Single and paired edits of a nanobody against a MerR family transcriptional regulator

Target, a MerR family transcriptional regulator from Eubacteriales: MLSIGEFSKICKVSTKTLRYYAEIGLILPSEINPETGYRYYAIEQLETMLLIIRLKSYNFSLEEIKQMIESGELYEEKLYVALTRKREDIRKQLHEQKKRLYQLECDISNLKNGKPIMSYLDDIDVELVDVPKM

Starting nanobody (numbered sequentially, like the target): QVQLQESGGGSVQAGGSLTLSCAASGYTYSIDLMGWFRQAPGKENEGVAAILVGSGFATYADSVKGRFTISRDNAKDTVYLRMNSLKPEDTAIYYCASIDKNSDDGGTFDYWGQGTQVTVSS

The two are predicted to dock like this:
């Protein structure tokens, strides 16, 4: 058994965060001393906490993570589906950010060349739209 | 800031049942954990049961496991201690206590009720 302080140090998650996760039922202490209120976590829960941290880093919501953990024996299959969907979401976001960056680079270049920035239209043609000369 | 009021104490024969209530008032949104303590004559105060208000996760002293149940009704800011199969050894003053969300992990209940007497006769 690890105290909440020891568990916090190993997982690099504050005790305030661990108390919040217990409040919402995401990960619960294995034991509470009824005389002190001290919280203890089982060593086996380290794996669960590391999974939570990793899924948060992929921008899963805490509720999504809770539902995946509560899936029981099917959690690995649900995790695979969720990660695959997240991968596709990230790919789409990357494509959108690359398109946005290209548009921004065009705007910067036009300002350097004295062209009006508002002469371009979003989403019509990212290669070129001819701009009136000043 | 938090006030706790116990009720439901009384006298009962061994093998009987009682349910204690602890109503919280004041800044009840700050409460993280609520618990029950008891103090028998000539003995130290001992923790009996506790519950995390948010999740409902409950814990018990070994001496009462299987006989006592702690539960909560968050709409009323109240916790209950249902005591079954009571023994003369359960005779004590029972206190409700709470820990705030801002408390350290450091073993101090922040607020206490005045206590309610439970007497179990042979």
């Amino acid at each position: 058994m690890l105290s909440i302080g020891e568990f916090s140090k190993i997982c690099k998650v504050s005790t305030k965060t661990l108390r919040y996760y217990a409040e919402i039922g995401l990960i619960l202490p294995s034991e509470i001393n009824p005389e002190t209120g001290y919280r203890y976590y089982a060593i086996e829960q380290l794996e669960t906490m590391l999974l939570i941290i990793r899924l948060k880093s992929y921008n899963f919501s805490l509720e999504e993570i809770k539902q995946m953990i509560e899936s029981g024996e099917l959690y690995e299959e649900k995790l695979y589906v969720a990660l695959t969907r997240k991968r596709e979401d990230i790919r789409k976001q990357l494509h959108e950010q690359k398109k946005r960056l290209y548009q921004l680079e065009c705007d910067i270049s036009n300002l350097k060349n004295g062209k009006p920035i508002m002469s371009y239209l979003d989403d019509i043609d990212v290669e070129l739209v001819d701009v009136p000369k000043m | 800031q938090v006030q706790l009021q116990e009720s439901g104490g009384g006298s009962v024969q061994a093998g009987g049942s009682l349910t204690l209530s602890c109503a919280a008032s004041g800044y009840t949104y700050s409460i993280d954990l609520m618990g029950w303590f008891r103090q028998a004559p000539g003995k130290e105060n001992e923790g009996v049961a506790a519950i995390l208000v948010g999740s409902g996760f409950a814990t018990y002293a070994d001496s009462v496991k299987g006989r006592f149940t702690i539960s909560r009704d968050n709409a009323k800011d109240t916790v209950y201690l249902r005591m079954n199969s009571l023994k003369p050894e359960d005779t004590a003053i029972y206190y409700c206590a709470s820990i705030d969300k801002n408390s350290d992990d450091g073993g101090t209940f922040d607020y206490w009720g005045q206590g309610t007497q439970v007497t179990v006769s042979s």

All structures are computed, and every change in binding reflects a model's judgment of the predicted interface, not a measurement.

Step 1. F109Y edits CDR3, where F109 packs against target T36. Predicted affinity for the target improves, and this variant becomes the incumbent. Y109 keeps the packing and hydrogen-bonds to the backbone of target P34, which binder A50 now also contacts. The added hydroxyl likely helps anchor the ring to this target loop.

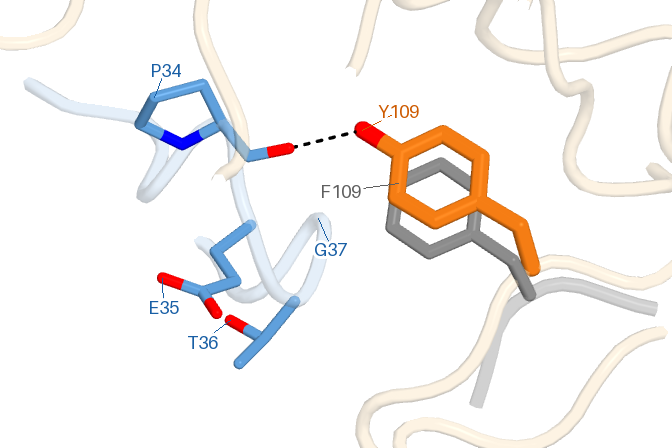
F109Y beside target P34, E35, T36 and G37, with the old side chain gray, the new one orange and target residues blue. Only one of the repeated predictions is pictured each time, with dashes for its possible hydrogen bonds; a bond that most other predictions lack is treated as absent in the text.

Step 2. D105F/Y109R replaces two CDR3 residues: D105, which forms a salt bridge with target R19, and the newly installed tyrosine. The pair probably impairs binding severely, according to the prediction. The model cannot place the variant with confidence, so its contacts are unknown and neither edit can be singled out.

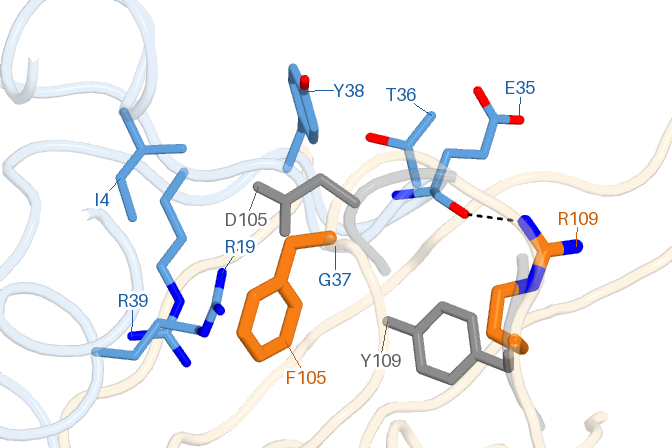
D105F/Y109R with target I4, R19 and E35 through R39.

Step 3. F57Y adds a hydroxyl to a CDR2 ring that rests on target L28 and I32. Against the target, it makes for a worse predicted binder. Y57 retains that packing and gains a hydrogen bond to the backbone of target S30, so the contacts do not explain the decline. A polar group may be costly to bury at this hydrophobic patch.

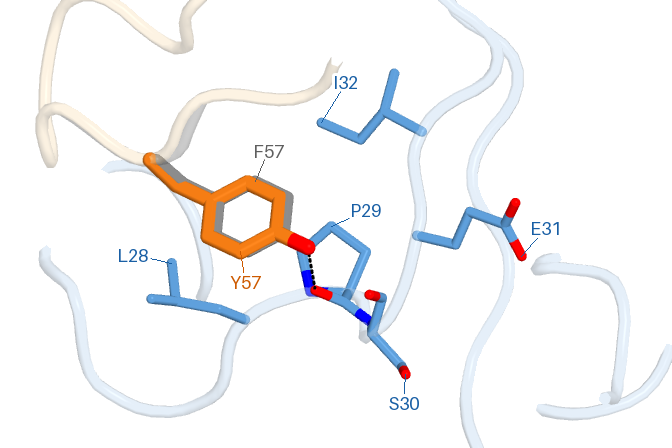
F57Y with target L28 through I32.

Step 4. L52E/F57S alters two CDR2 residues, L52 lying against target P29, I32 and R39, and F57 against target L28 and I32. Here the edits sharply lower predicted binding. No reliable arrangement of the complex emerges. A charge and a small polar group presumably cannot replace the hydrophobic cover around target I32, though their separate costs are unknown.

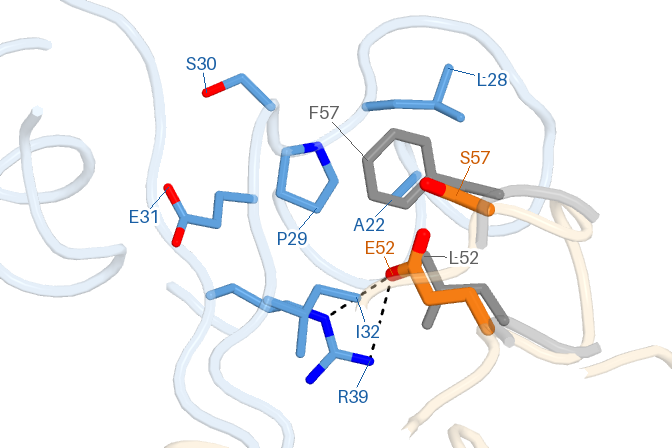
L52E/F57S with target A22, L28 through I32, and R39.

Step 5. A50M/L52I changes the CDR2 alanine that contacts target P34 and the leucine that contacts target P29, I32 and R39. The computed effect on binding is detrimental. M50 reaches target I32, P34 and G37. I52 trades target R39 for A22, and binder S55 hydrogen-bonds to the A22 backbone. However, binder L33 loses target I32 and binder T59 loses target P34, suggesting that the longer methionine displaces its neighbors.

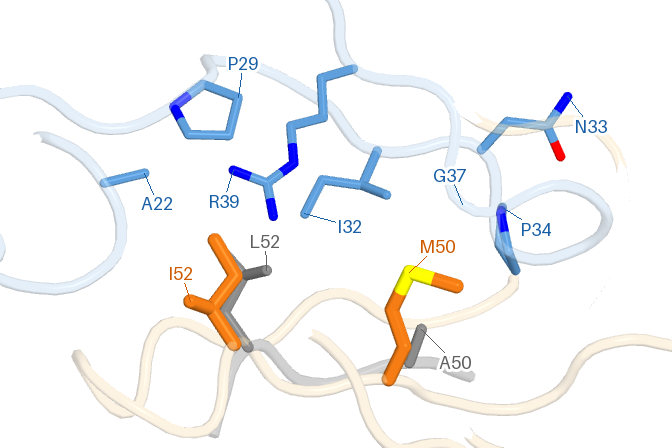
A50M/L52I with target A22, P29, I32, N33, P34, G37 and R39.

Step 6. D105R reverses the charge of the CDR3 residue paired with target R19. The binder bearing it is predicted to perform like the incumbent, and the edit is not retained. R105 makes no persistent contact with the target. The salt bridge thus appears dispensable, perhaps because water competes for both charges.

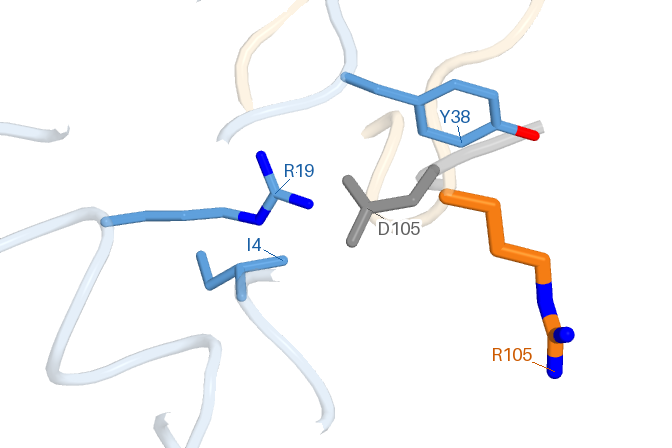
D105R with target I4, R19 and Y38.

Step 7. A50I/G107E enlarges A50, which sits against target P34, and CDR3 G107, which only grazes target T36. Predicted affinity worsens greatly. I50 packs on target I32 instead of P34, E107 remains marginal, and binder F57 gains target P29. As in step 5, binder L33 and T59 lose their packing on target I32 and P34, respectively. This recurrence suggests crowding at position 50, although the glutamate may also contribute.

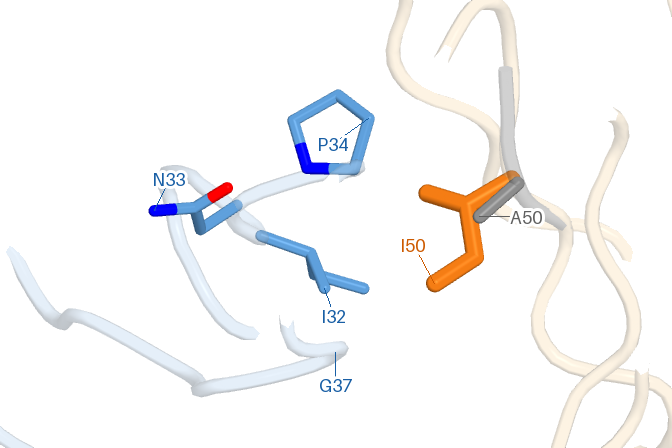
A50I with target I32, N33, P34 and G37.

Step 8. L52I, now alone, shifts the branch point of the side chain facing target P29, I32 and R39. The prediction is that it probably improves binding, and it is carried forward with F109Y. I52 keeps those contacts and adds target A22, whose backbone accepts a hydrogen bond from binder S55. Isoleucine seems to seat CDR2 better against this target helix. The result also implicates A50M in the decline at step 5.

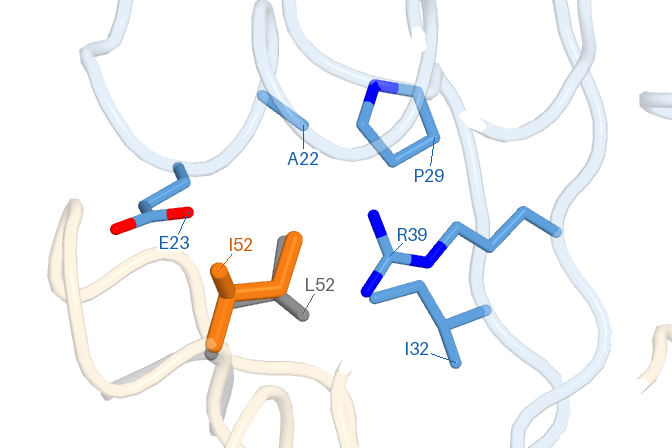
L52I with target A22, E23, P29, I32 and R39.

Step 9. D105R again replaces the aspartate paired with target R19, this time in the I52 background. It makes for an essentially unchanged binder in the prediction, and the incumbent stands. R105 again finds no steady partner, supporting the view that the salt bridge adds little.

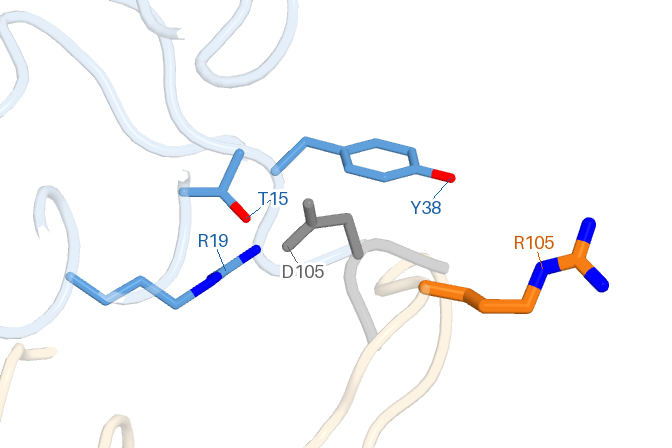
D105R with target T15, R19 and Y38.

Step 10. G54P/N102R edits two peripheral residues: CDR2 G54 lightly touches target E23, and CDR3 N102 lightly touches target K16. Here the pair lowers expected binding by a large margin. Binder P54 and S55 both pack against target E23, while R102 has no lasting contact. These changes do not account for the loss. Proline may strain the CDR2 loop, or arginine may be unwelcome near target K16.

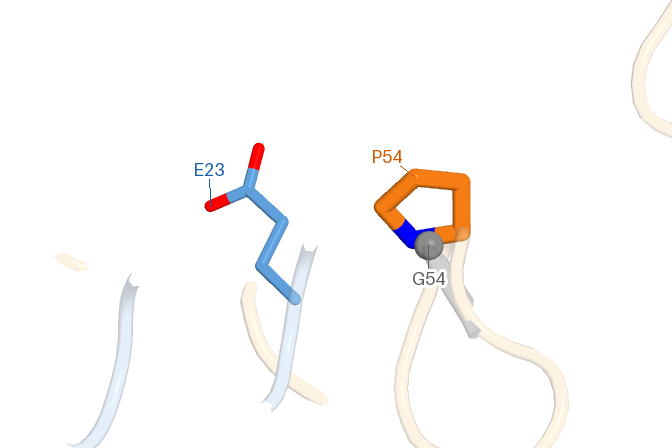
G54P with target E23.

Step 11. G107Q gives a side chain to the CDR3 glycine that skims target T36. Its modelled effect on binding is neutral, and it is not kept. Q107 brushes target T36 through R39 without engaging them firmly. The position evidently has room, so bulk at 107 is an unlikely explanation for step 7, though the glutamate's charge remains a possibility.

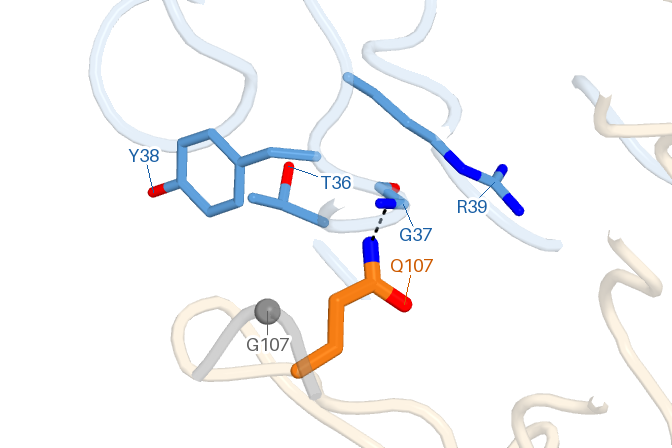
G107Q with target T36, G37, Y38 and R39.

Step 12. G54N replaces the CDR2 glycine at the edge of target E23. The binder bearing it is predicted to underperform the incumbent. N54 packs against and hydrogen-bonds to target E23, but binder S55 loses a backbone-to-backbone hydrogen bond with that residue, and binder I52 leaves target A22. Glycine probably lets the loop lie close to the helix, which would also fit step 10.

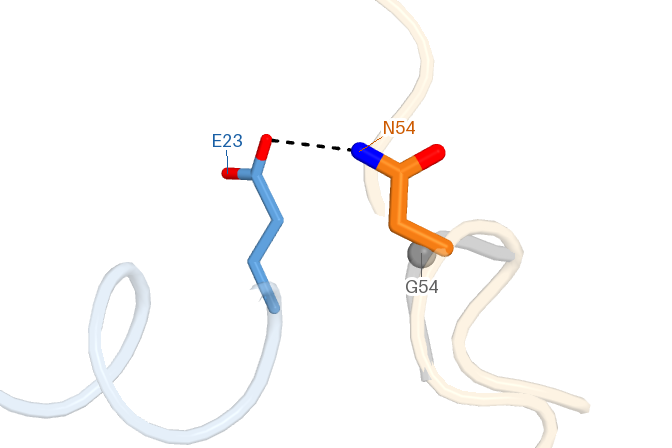
G54N with target E23.

Step 13. D105S substitutes a small neutral residue for the CDR3 partner of target R19. Predicted affinity is maintained, and the incumbent stays. S105 forms no stable contact. As with arginine, giving up the salt bridge appears to cost little.

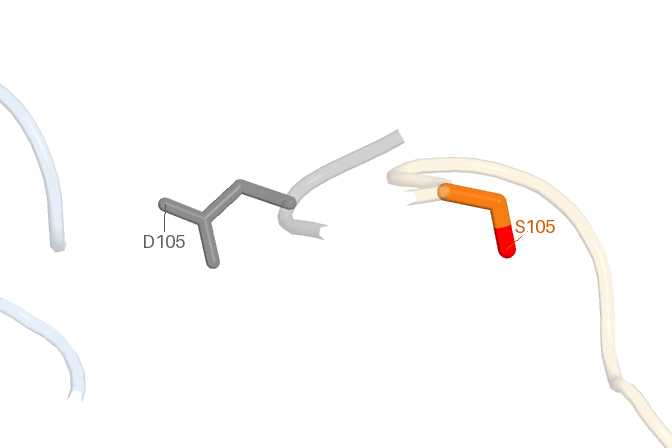
D105S, with the old binder laid onto the new pose and no target residue near enough to draw.

Step 14. D105R/G106N changes the same aspartate together with neighboring G106, which has no consistent target contact. The pair probably improves binding, as modelled, and both edits join the incumbent. R105 packs against target R19 despite the like charges of target R19 and R39 nearby, while N106 just reaches target Y38. The backbone of binder G107 now hydrogen-bonds to Y38, and binder Y109 shifts its packing from target T36 to P34. Since D105R alone is neutral, G106N seems to make the difference, perhaps by reshaping CDR3. Whether it needs R105 is untested.

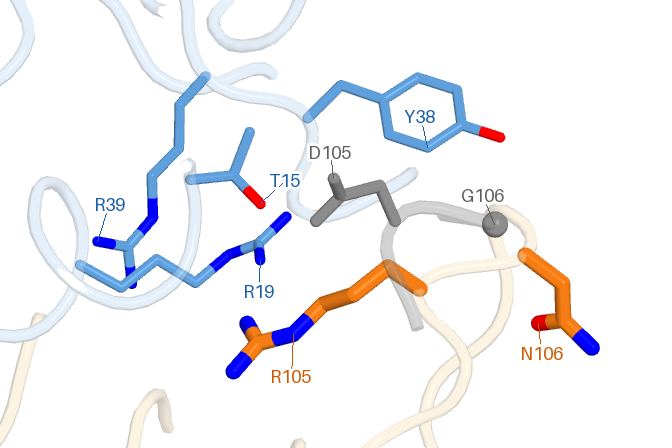
D105R/G106N with target T15, R19, Y38 and R39.

Step 15. Y109K replaces the CDR3 tyrosine that packs on target P34 and hydrogen-bonds to its backbone. Against the target, it makes for a far worse predicted binder. The model settles on no dependable binding mode. A flexible, charged chain is probably a poor substitute for a flat ring against proline.

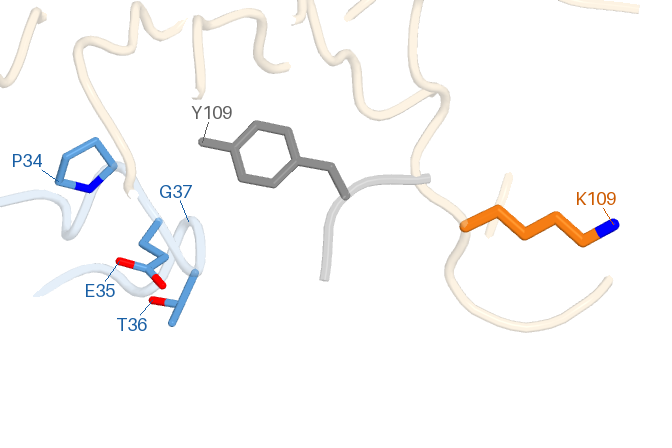
Y109K, laid onto the earlier design's pose, with target P34 through G37.

Step 16. Y109G removes that side chain from target P34 altogether. Here the edit lowers computed binding steeply. G109 makes no sustained contact, and binder G107 loses its hydrogen bond to target Y38. Because no charge is introduced, the loss points to the tyrosine itself, which may also steady the rest of CDR3.

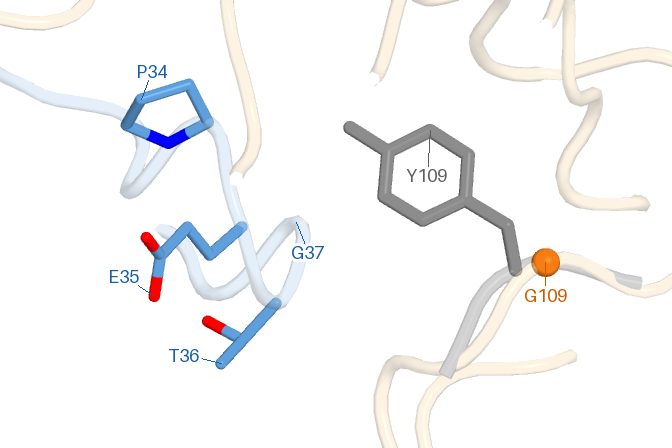
Y109G with target P34 through G37.

Step 17. Y109R, without the D105F of step 2, puts arginine in place of the ring on target P34. The predicted effect on binding is strongly detrimental. R109 hydrogen-bonds to the backbone of target E35, but the P34 contacts disappear. Binder G107 again loses its bond to target Y38, and binder R105 no longer lies near target R39. A hydrogen bond alone apparently cannot replace aromatic packing.

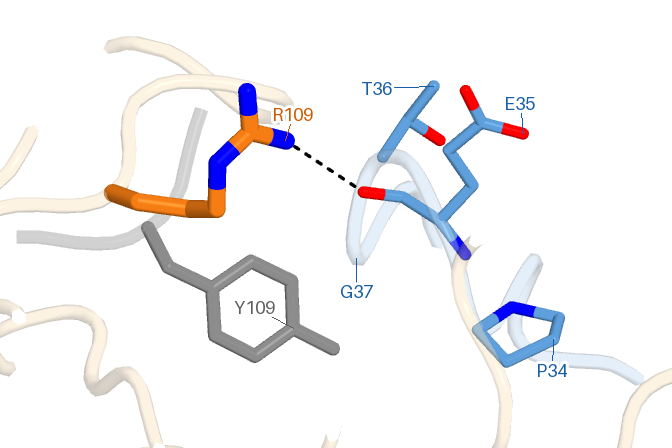
Y109R with target P34 through G37.

Step 18. F57L/Y109D replaces CDR2 F57, which now covers target L28, P29 and I32, and CDR3 Y109, which holds target P34. The binder bearing both is expected to fall far short of the incumbent. Its position on the target is too uncertain to assign contacts. Steps 15 to 17 suggest that losing the tyrosine would suffice, leaving the effect of F57L unresolved.

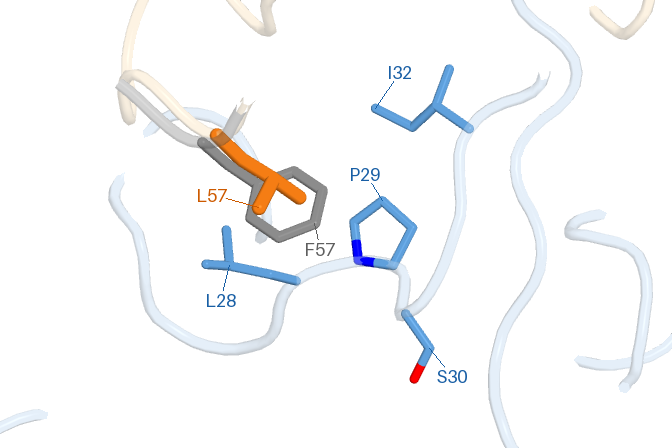
F57L with target L28, P29, S30 and I32.

The best design overall is that of step 14, carrying L52I/D105R/G106N/F109Y. It is predicted to bind far better than the starting nanobody, and its interface is modelled with confidence.

Final sequence: QVQLQESGGGSVQAGGSLTLSCAASGYTYSIDLMGWFRQAPGKENEGVAAIIVGSGFATYADSVKGRFTISRDNAKDTVYLRMNSLKPEDTAIYYCASIDKNSDRNGTYDYWGQGTQVTVSS

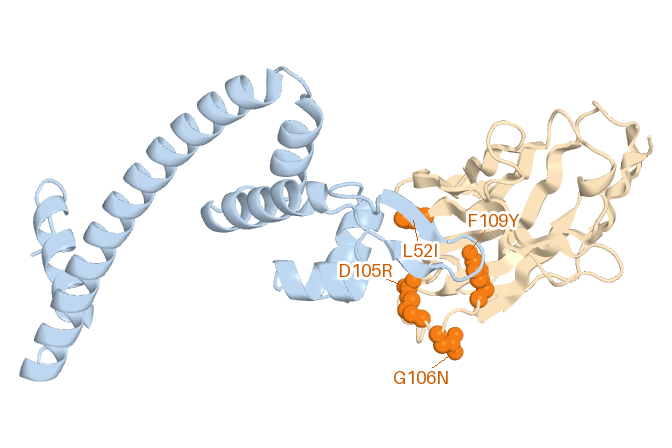
The final complex, with the target pale blue, the binder pale orange and side chains that differ from the start as orange spheres.

The predictions favor a binder that covers target L28, P29, I32 and P34 with well-fitted hydrophobic groups and hydrogen-bonds to the surrounding backbone. Binder position 109 needs an aromatic ring, preferably tyrosine. In CDR2, isoleucine is favored at 52 and phenylalanine at 57, with small A50 apparently leaving room for T59, and G54 letting S55 reach the backbone of target A22 and E23. In CDR3, N106 is favored alongside R105, with G107 bonding to target Y38, whereas the salt bridge to target R19 seems optional. Binder D32 and K101 pair with target R39 and E23, respectively, and framework F37 packs on target E35, but none of these is tested by an edit.

The predictions argue against nonaromatic residues at binder position 109, bulk at 50, side chains at 54, and polar replacements at 52 and 57, although several of these judgments rest on paired edits. On this target, an added hydrogen bond is no assurance of better predicted binding, especially when it comes at the expense of existing packing.